Side-chain substitutions in a minibinder against HypA

A phenylalanine on one helix of HypA, a hydrogenase maturation factor from Aquificota, lies beside the nonpolar face of another. A 73-residue minibinder covers this patch and pairs with a nearby target strand.

Target sequence: MHEFSVVQALLMQVEDIAKEHNANSVEKIYVVIGEVSGVEPHLLKMAFDTFKENTIASKADLVIEFQKPHIYCMECQKEFSLERYSMRCPSCGSFKVKLTKGDELILKTLELDT

Starting binder: QRARVSADSRFGRLIAPIGGRLAELVYVVDPRGHRFVPQPIDLSRVRSLADLRRAFREHLARSRAAYRRYLAQ

This is the structural model for those sequences.
């Protein structure tokens, strides 16, 4: 049930920002969800819609961007976008890779009613 | 009046896999850039959807109180 913890952390950040801007309500919340975070976007949206009640975000739309994984290959010295996560470089097959995108949950942008 | 605010704030990330299983750390970034990790929600007494909503609301309130104490340190 980590979607509930994700919604909790998101709402705490959203409410802090809304308070800082003296907002009356939050209208839209734009988030980036890494494909390898293990968070399923439809489940996250459903959990958010369930738990946003009686918060400043009660009328907010959660807009989710799904971020494909990116790796940096130390052998090729290049970054690659992957269709699905792999621990291997798609060009040379090396295991000397670092995940550079697709593992984070990011609050990008809020649209507020002030 | 509509205001658009760029936050670009991370509220979680995958901890590197160990033993082939992916793990996720969910957190709140404080104004100093430090990470506050809320306690996980306790669902052991939830028997209905109404129970679940109440448990979440109460846990969110407790988590906010804990975060305020953390910030005061």
């Amino acid at each position: 049930m980590h979607e509930f913890s994700v919604v909790q952390a998101l709402l705490m950040q959203v409410e802090d920002i809304a308070k800082e801007h003296n907002a009356n309500s939050v209208e839209k919340i734009y988030v980036v969800i890494g494909e390898v975070s293990g968070v399923e976007p439809h489940l996250l949206k459903m959990a958010f819609d369930t738990f946003k009640e009686n918060t400043i975000a009660s009328k907010a739309d959660l807009v989710i961007e799904f971020q494909k994984p990116h790796i940096y290959c130390m052998e090729c010295q290049k970054e690659f976008s992957l269709e699905r996560y792999s621990m291997r470089c798609p060009s040379c097959g090396s295991f000397k890779v670092k995940l550079t995108k697709g593992d984070e949950l990011i609050l990008k942008t809020l649209e507020l009613d002030t | 009046q509509r205001a658009r605010v760029s936050a670009d704030s991370r509220f979680g990330r995958l901890i590197a896999p160990i033993g082939g299983r992916l793990a996720e750390l969910v957190y709140v970034v404080d104004p100093r850039g430090h990470r506050f990790v809320p306690q996980p929600i306790d669902l052991s007494r939830v028997r209905s959807l109404a129970d679940l909503r109440r448990a979440f609301r109460e846990h969110l309130a407790r988590s906010r109180a804990a975060y305020r104490r953390y910030l005061a340190q």

Every structure and every effect on binding described here is computed, not measured. Each mutant is made from, and compared with, the best design so far, called the reference.

In this model, Arg53 to Trp appears to leave the binder worse at binding. The helical arginine only grazes the target's Thr50, Phe51 and Glu53. The mutant has no reliable pose, and such light contacts do not explain the loss.

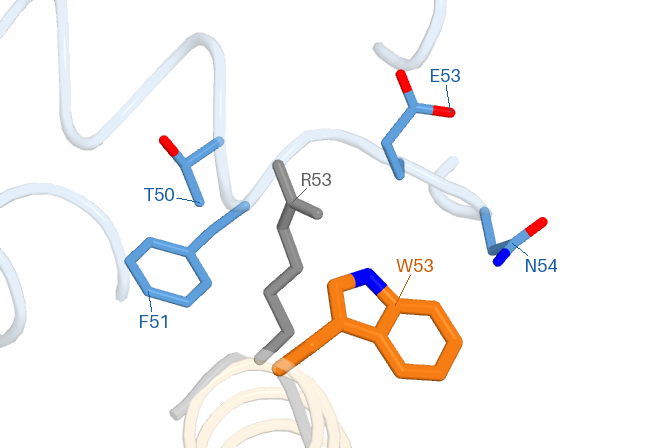
Binder Arg53 to Trp near target Thr50, Phe51 and Glu53, with the old side chain gray, the new one orange and target residues blue. In every panel, a dashed line is a polar contact in that particular model; the text follows the consensus of the predictions, so the two can differ.

With Gln1 to Asn and Tyr67 to His, predicted affinity comes out behind the reference. Gln1 hydrogen bonds through the backbone with the target's Asp113 and Thr114, while helical Tyr67 rests on target Met12. Both replacements are smaller, but the complex is too uncertain to show which matters.

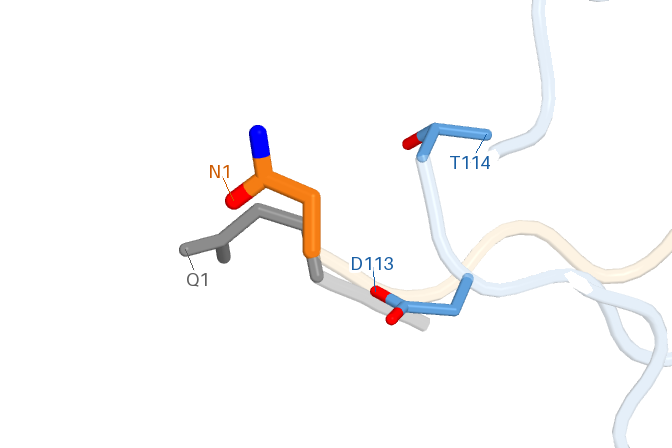
Binder Gln1 to Asn beside target Asp113 and Thr114.

Val5 to Ile with Phe56 to His gives decreased predicted affinity. Val5, on the first strand, packs against the target's His21 and Leu112. Helical Phe56 covers target Val7, Gln8, Leu11 and Phe51, a mostly nonpolar patch that may suit histidine poorly. No dependable pose emerges, and the two effects cannot be separated.

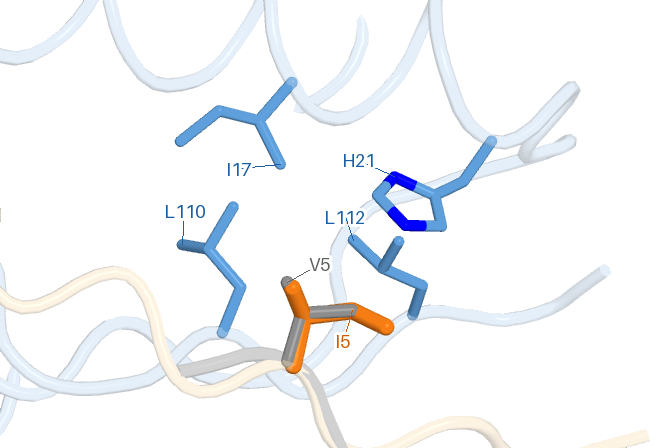
Binder Val5 to Ile among target Ile17, His21, Leu110 and Leu112.

The mutant combining Gln1 to Asn and Val29 to Ile looks like a step backward in the prediction. Gln1 holds the target's chain end through backbone bonds, and Val29, on the third strand, just brushes target Gln13. These conservative substitutions leave the pose uncertain, for reasons the contacts do not reveal.

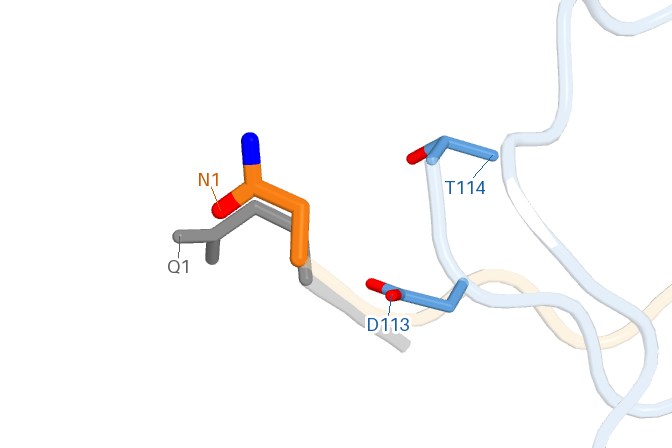
Binder Gln1 to Asn next to target Asp113 and Thr114.

Arg10 to Asn with Phe56 to Asp appears to weaken modelled binding. Arg10, on the second strand, forms a salt bridge with target Glu104 that neutral asparagine cannot make. Aspartate would also bring charge to the nonpolar patch under Phe56. Either could explain why the model cannot place this mutant with confidence.

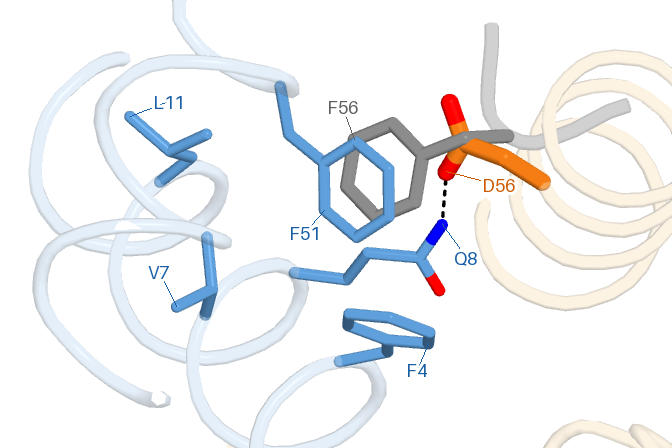
Binder Phe56 to Asp facing target Val7, Gln8, Leu11 and Phe51.

For Phe56 to Leu alone, predicted affinity falls behind the reference, and the pose is unreliable. Leucine is hydrophobic but lacks the broad, flat ring that spans target Val7, Leu11 and Phe51. The inference is that size and shape matter here as well as hydrophobicity.

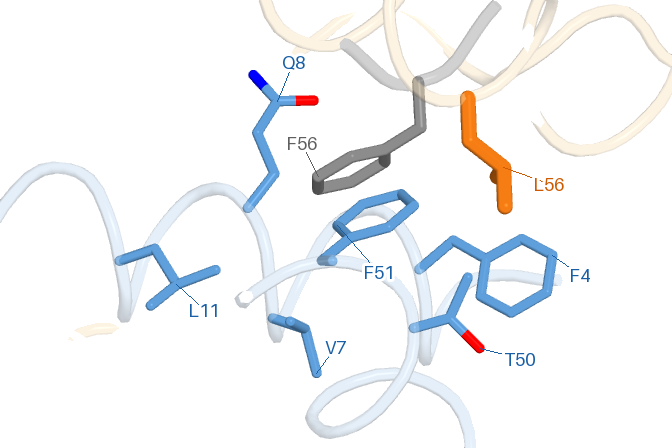
Binder Phe56 to Leu facing target Val7, Gln8, Leu11 and Phe51.

His59 to Phe with Arg64 to Val lowers predicted affinity. On the binder helix, His59 hydrogen bonds to target Gln8, and Arg64 forms a salt bridge with target Glu15. Neither new side chain can make those polar links, a plausible cause, although no trustworthy pose is available to check.

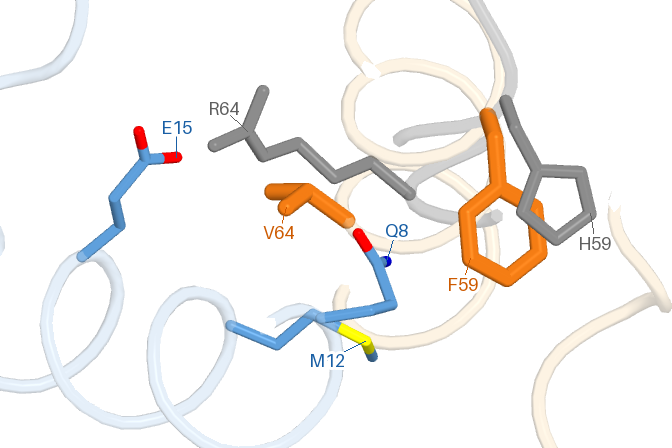
Binder His59 to Phe and Arg64 to Val near target Gln8, Met12 and Glu15.

The Phe56 to Glu mutant looks like a setback in the model, and its placement is uncertain. Burying a carboxylate against the target's Val7, Leu11 and Phe51 would probably cost favorable contact with water while giving up the ring's packing.

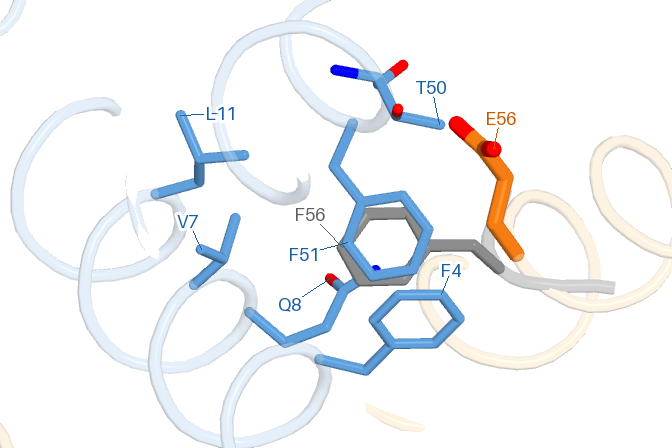
Binder Phe56 to Glu facing target Val7, Gln8, Leu11 and Phe51.

In this model, Asp8 to Pro appears to make the binder far better at binding. In the loop between the first two strands, Asp8 makes backbone hydrogen bonds with target Leu107 and Lys108, and a salt bridge with the latter. Proline only skims that stretch, and binder Ala7 loses its contacts there too. Elsewhere, binder Tyr27 gains a hydrogen bond to target Glu104, and binder Arg53 one to the backbone of target Thr50. The local contacts do not explain so large a gain, but proline restricts the backbone and may hold the loop in a useful shape. Pro8 enters the reference.

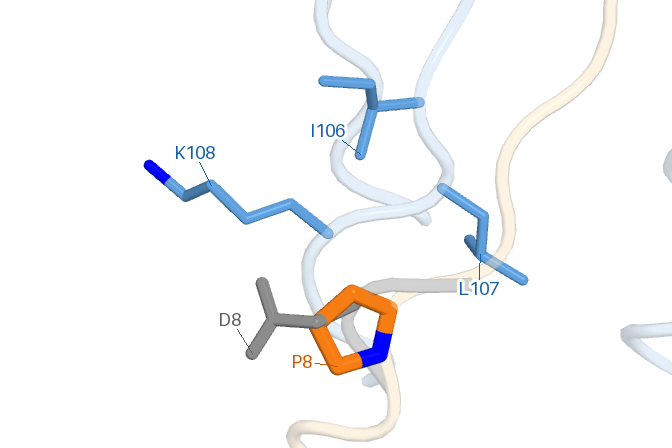
Binder Asp8 to Pro alongside target Ile106, Leu107 and Lys108.

With Ala3 to Lys, predicted affinity comes out about even. Lysine keeps this strand position's backbone bond to target Leu112 and adds packing against target His21 and Thr114. Extra contact from a flexible side chain seems to buy little here, and Ala3 stays.

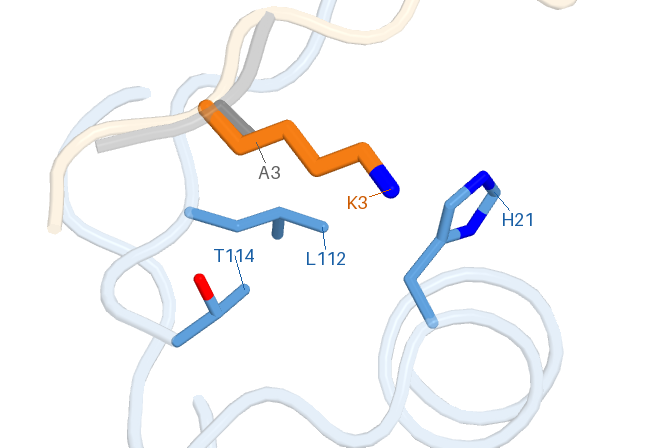
Binder Ala3 to Lys near target His21, Leu112 and Thr114.

Phe11 to His gives sharply decreased predicted affinity. From the second strand, Phe11 packs against the target's Ala9, Leu10, Gln13, Leu105 and Leu107. Histidine keeps the backbone bond to target Leu105 and hydrogen bonds to Gln13, but loses Leu107. The new bond probably cannot repay the cost of a smaller, polar ring among leucines.

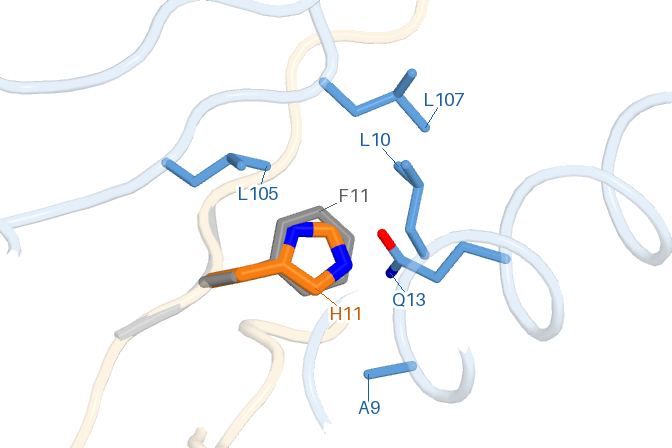
Binder Phe11 to His among target Ala9, Leu10, Gln13, Leu105 and Leu107.

The Arg64 to Lys mutant looks like a wash in the prediction. In this reference, arginine bridges to target Glu15 and Asp16 but sits near the like charge of target Lys19. Lysine keeps the Glu15 bridge and packing on target Met12, shedding one attraction and one repulsion, which may cancel. Arg64 stays.

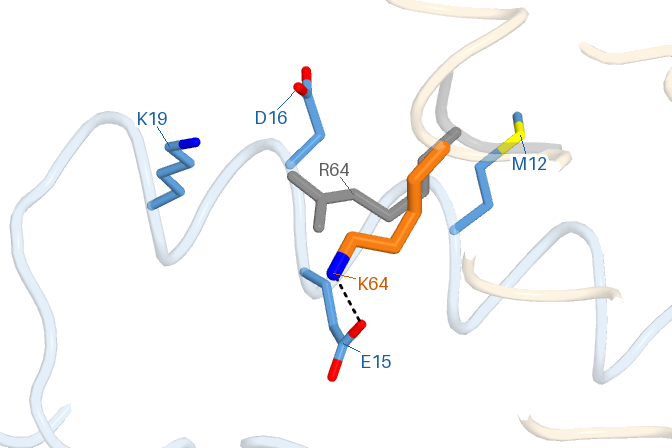
Binder Arg64 to Lys near target Met12, Glu15, Asp16 and Lys19.

Phe36 to Met appears to leave modelled binding weaker. The ring, on the fourth strand, lies against target Met12, which the new methionine scarcely reaches. Binder Arg64 also slips off Met12. Poorer cover of this side chain may outweigh a new salt bridge between binder Arg68 and target Glu20.

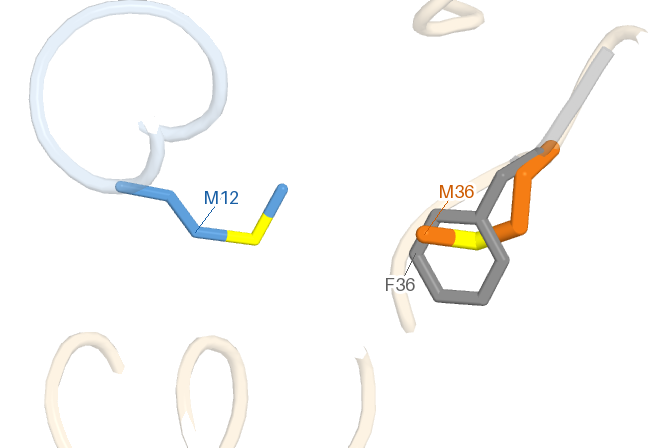
Binder Phe36 to Met beside target Met12.

With Phe56 to Tyr and Arg57 to Leu, predicted affinity trails the reference. Leu57 touches target Asn54 as arginine does. Tyrosine hydrogen bonds to the backbone of target Phe4 and keeps Gln8 and Phe51, but loses Val7 and Leu11. Its hydroxyl may pull the ring off the nonpolar patch, though either substitution could be responsible.

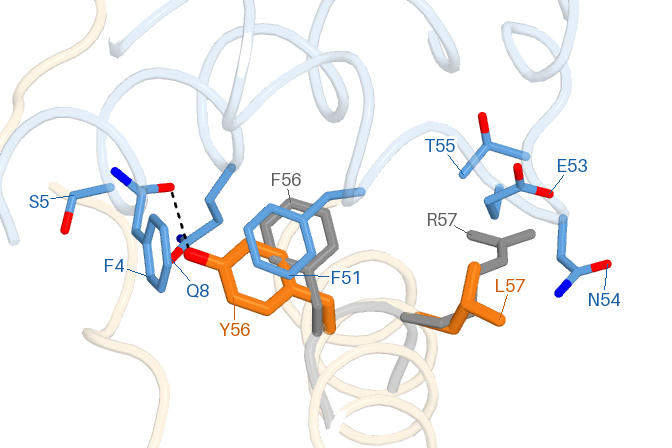
Binder Phe56 to Tyr and Arg57 to Leu near target Phe4, Gln8, Phe51 and Asn54.

Phe36 to Val with Arg68 to Pro greatly reduces predicted affinity and yields no convincing pose. Valine is probably too short to replace the ring on target Met12. Proline removes the salt bridge from Arg68 to target Asp16 and may distort the binder helix.

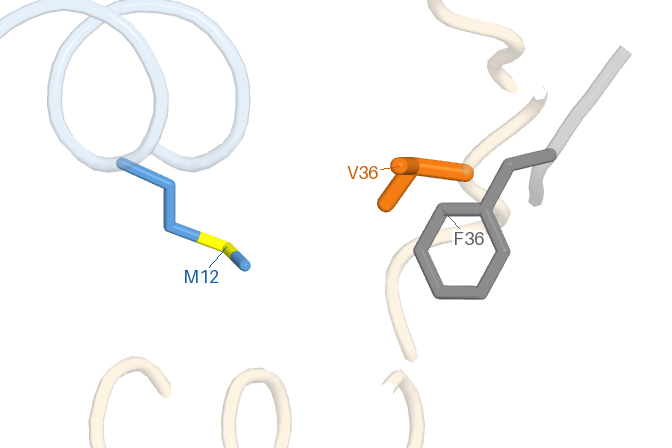
Binder Phe36 to Val beside target Met12.

The mutant pairing Phe36 to Val with Tyr67 to Met looks like a large step backward in the model, again without a reliable pose. Both original rings pack on target Met12, and Tyr67 also meets target Gln13. The shared valine is a suspect in both large losses, but it is never tested alone.

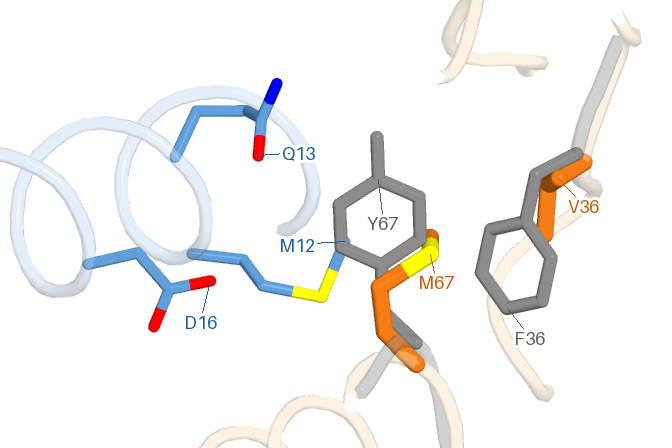
Binder Phe36 to Val and Tyr67 to Met near target Met12, Gln13 and Asp16.

In this model, Gln1 to Arg with Pro38 to Leu appears to improve binding. Arg1 keeps the backbone bond to target Thr114 but not the bond to Asp113. In a binder loop, Pro38 touches only target Met12, whereas leucine also reaches Gln8 and Ala9, and binder Phe36 comes off Met12. Broader packing on this helix is a plausible benefit, though neither substitution is isolated. Both are carried forward.

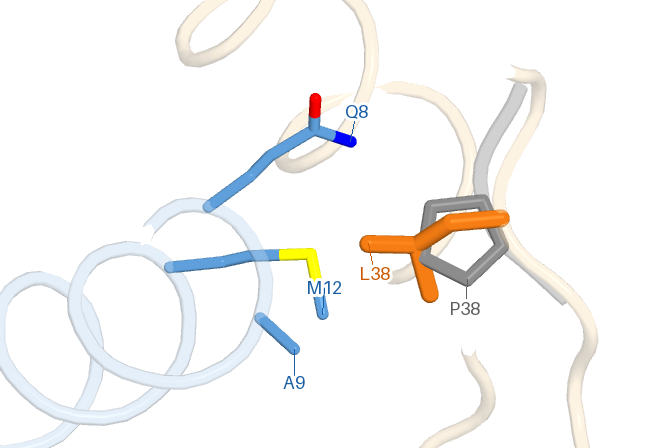
Binder Pro38 to Leu against target Gln8, Ala9 and Met12.

With Arg13 to Lys and Leu52 to Met, predicted affinity comes out ahead. On the second strand, lysine retains arginine's packing on target Val6 and hydrogen bond to the Gly38 backbone, adding a salt bridge to target Glu3 and packing on Gly38 and Val39. Helical Met52 touches target Phe51 as leucine does, and binder Leu43 and Arg53 now pack there too. Either change could help, and both join the reference.

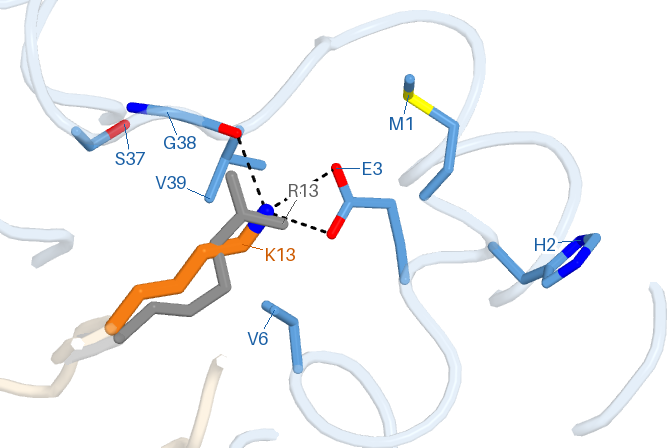
Binder Arg13 to Lys near target Glu3, Val6, Gly38 and Val39.

Pro8 to Ile with Phe56 to Val gives decreased predicted affinity. Ile8 hardly meets target Leu107, although binder Ala7 regains its backbone bond to target Lys108. Val56 keeps only target Phe51, losing Val7, Gln8 and Leu11. A looser loop, an underfilled patch or both could be responsible.

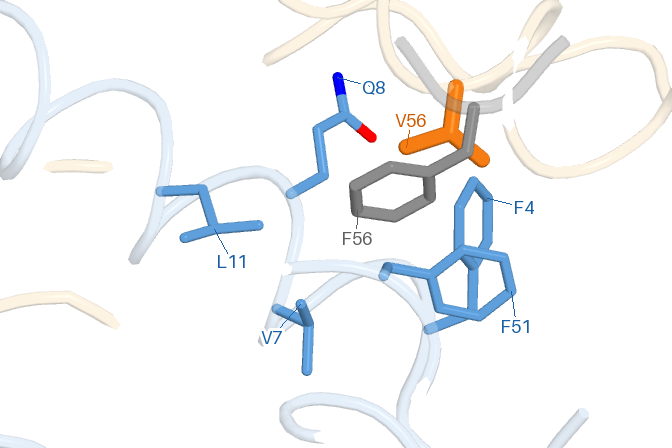
Binder Phe56 to Val facing target Val7, Gln8, Leu11 and Phe51.

The best design therefore carries Gln1 to Arg, Asp8 to Pro, Arg13 to Lys, Pro38 to Leu and Leu52 to Met. It is predicted to bind far better than the starting binder, with a confidently modelled interface.

Final binder: RRARVSAPSRFGKLIAPIGGRLAELVYVVDPRGHRFVLQPIDLSRVRSLADMRRAFREHLARSRAAYRRYLAQ

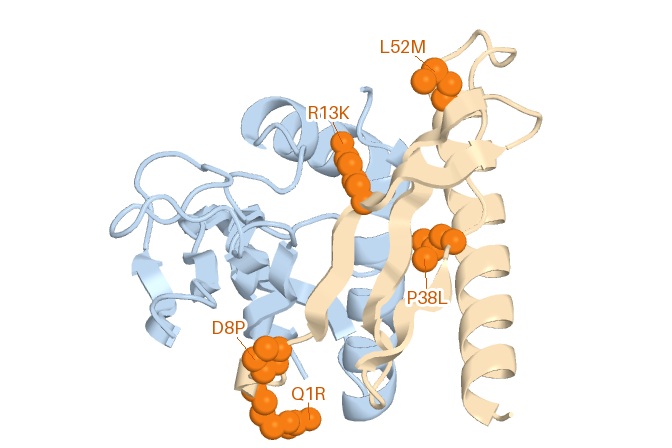
The final complex, with the target pale blue, the binder pale orange and side chains that differ from the start as orange spheres.

The predictions favor a binder that pairs its backbone with the target at Leu105, Leu107, Leu110 and Leu112, with proline at binder position 8 between the pairing strands. They favor phenylalanine at two binder positions: 11, against target Leu10, Leu105 and Leu107, and 56, against target Val7, Leu11 and Phe51. Phe36 also beats methionine, although it no longer packs on the target in the final model.

With less certainty, since each arrives with a second substitution, they favor binder Leu38 over target Gln8 and Ala9, Lys13 near target Glu3, Met52 on target Phe51, and Arg1 at the chain end. Either arginine or lysine suits binder position 64, opposite the target's acidic Glu15 and Asp16. The predictions argue against smaller or more polar replacements for the binder's phenylalanines, even when these offer a new hydrogen bond.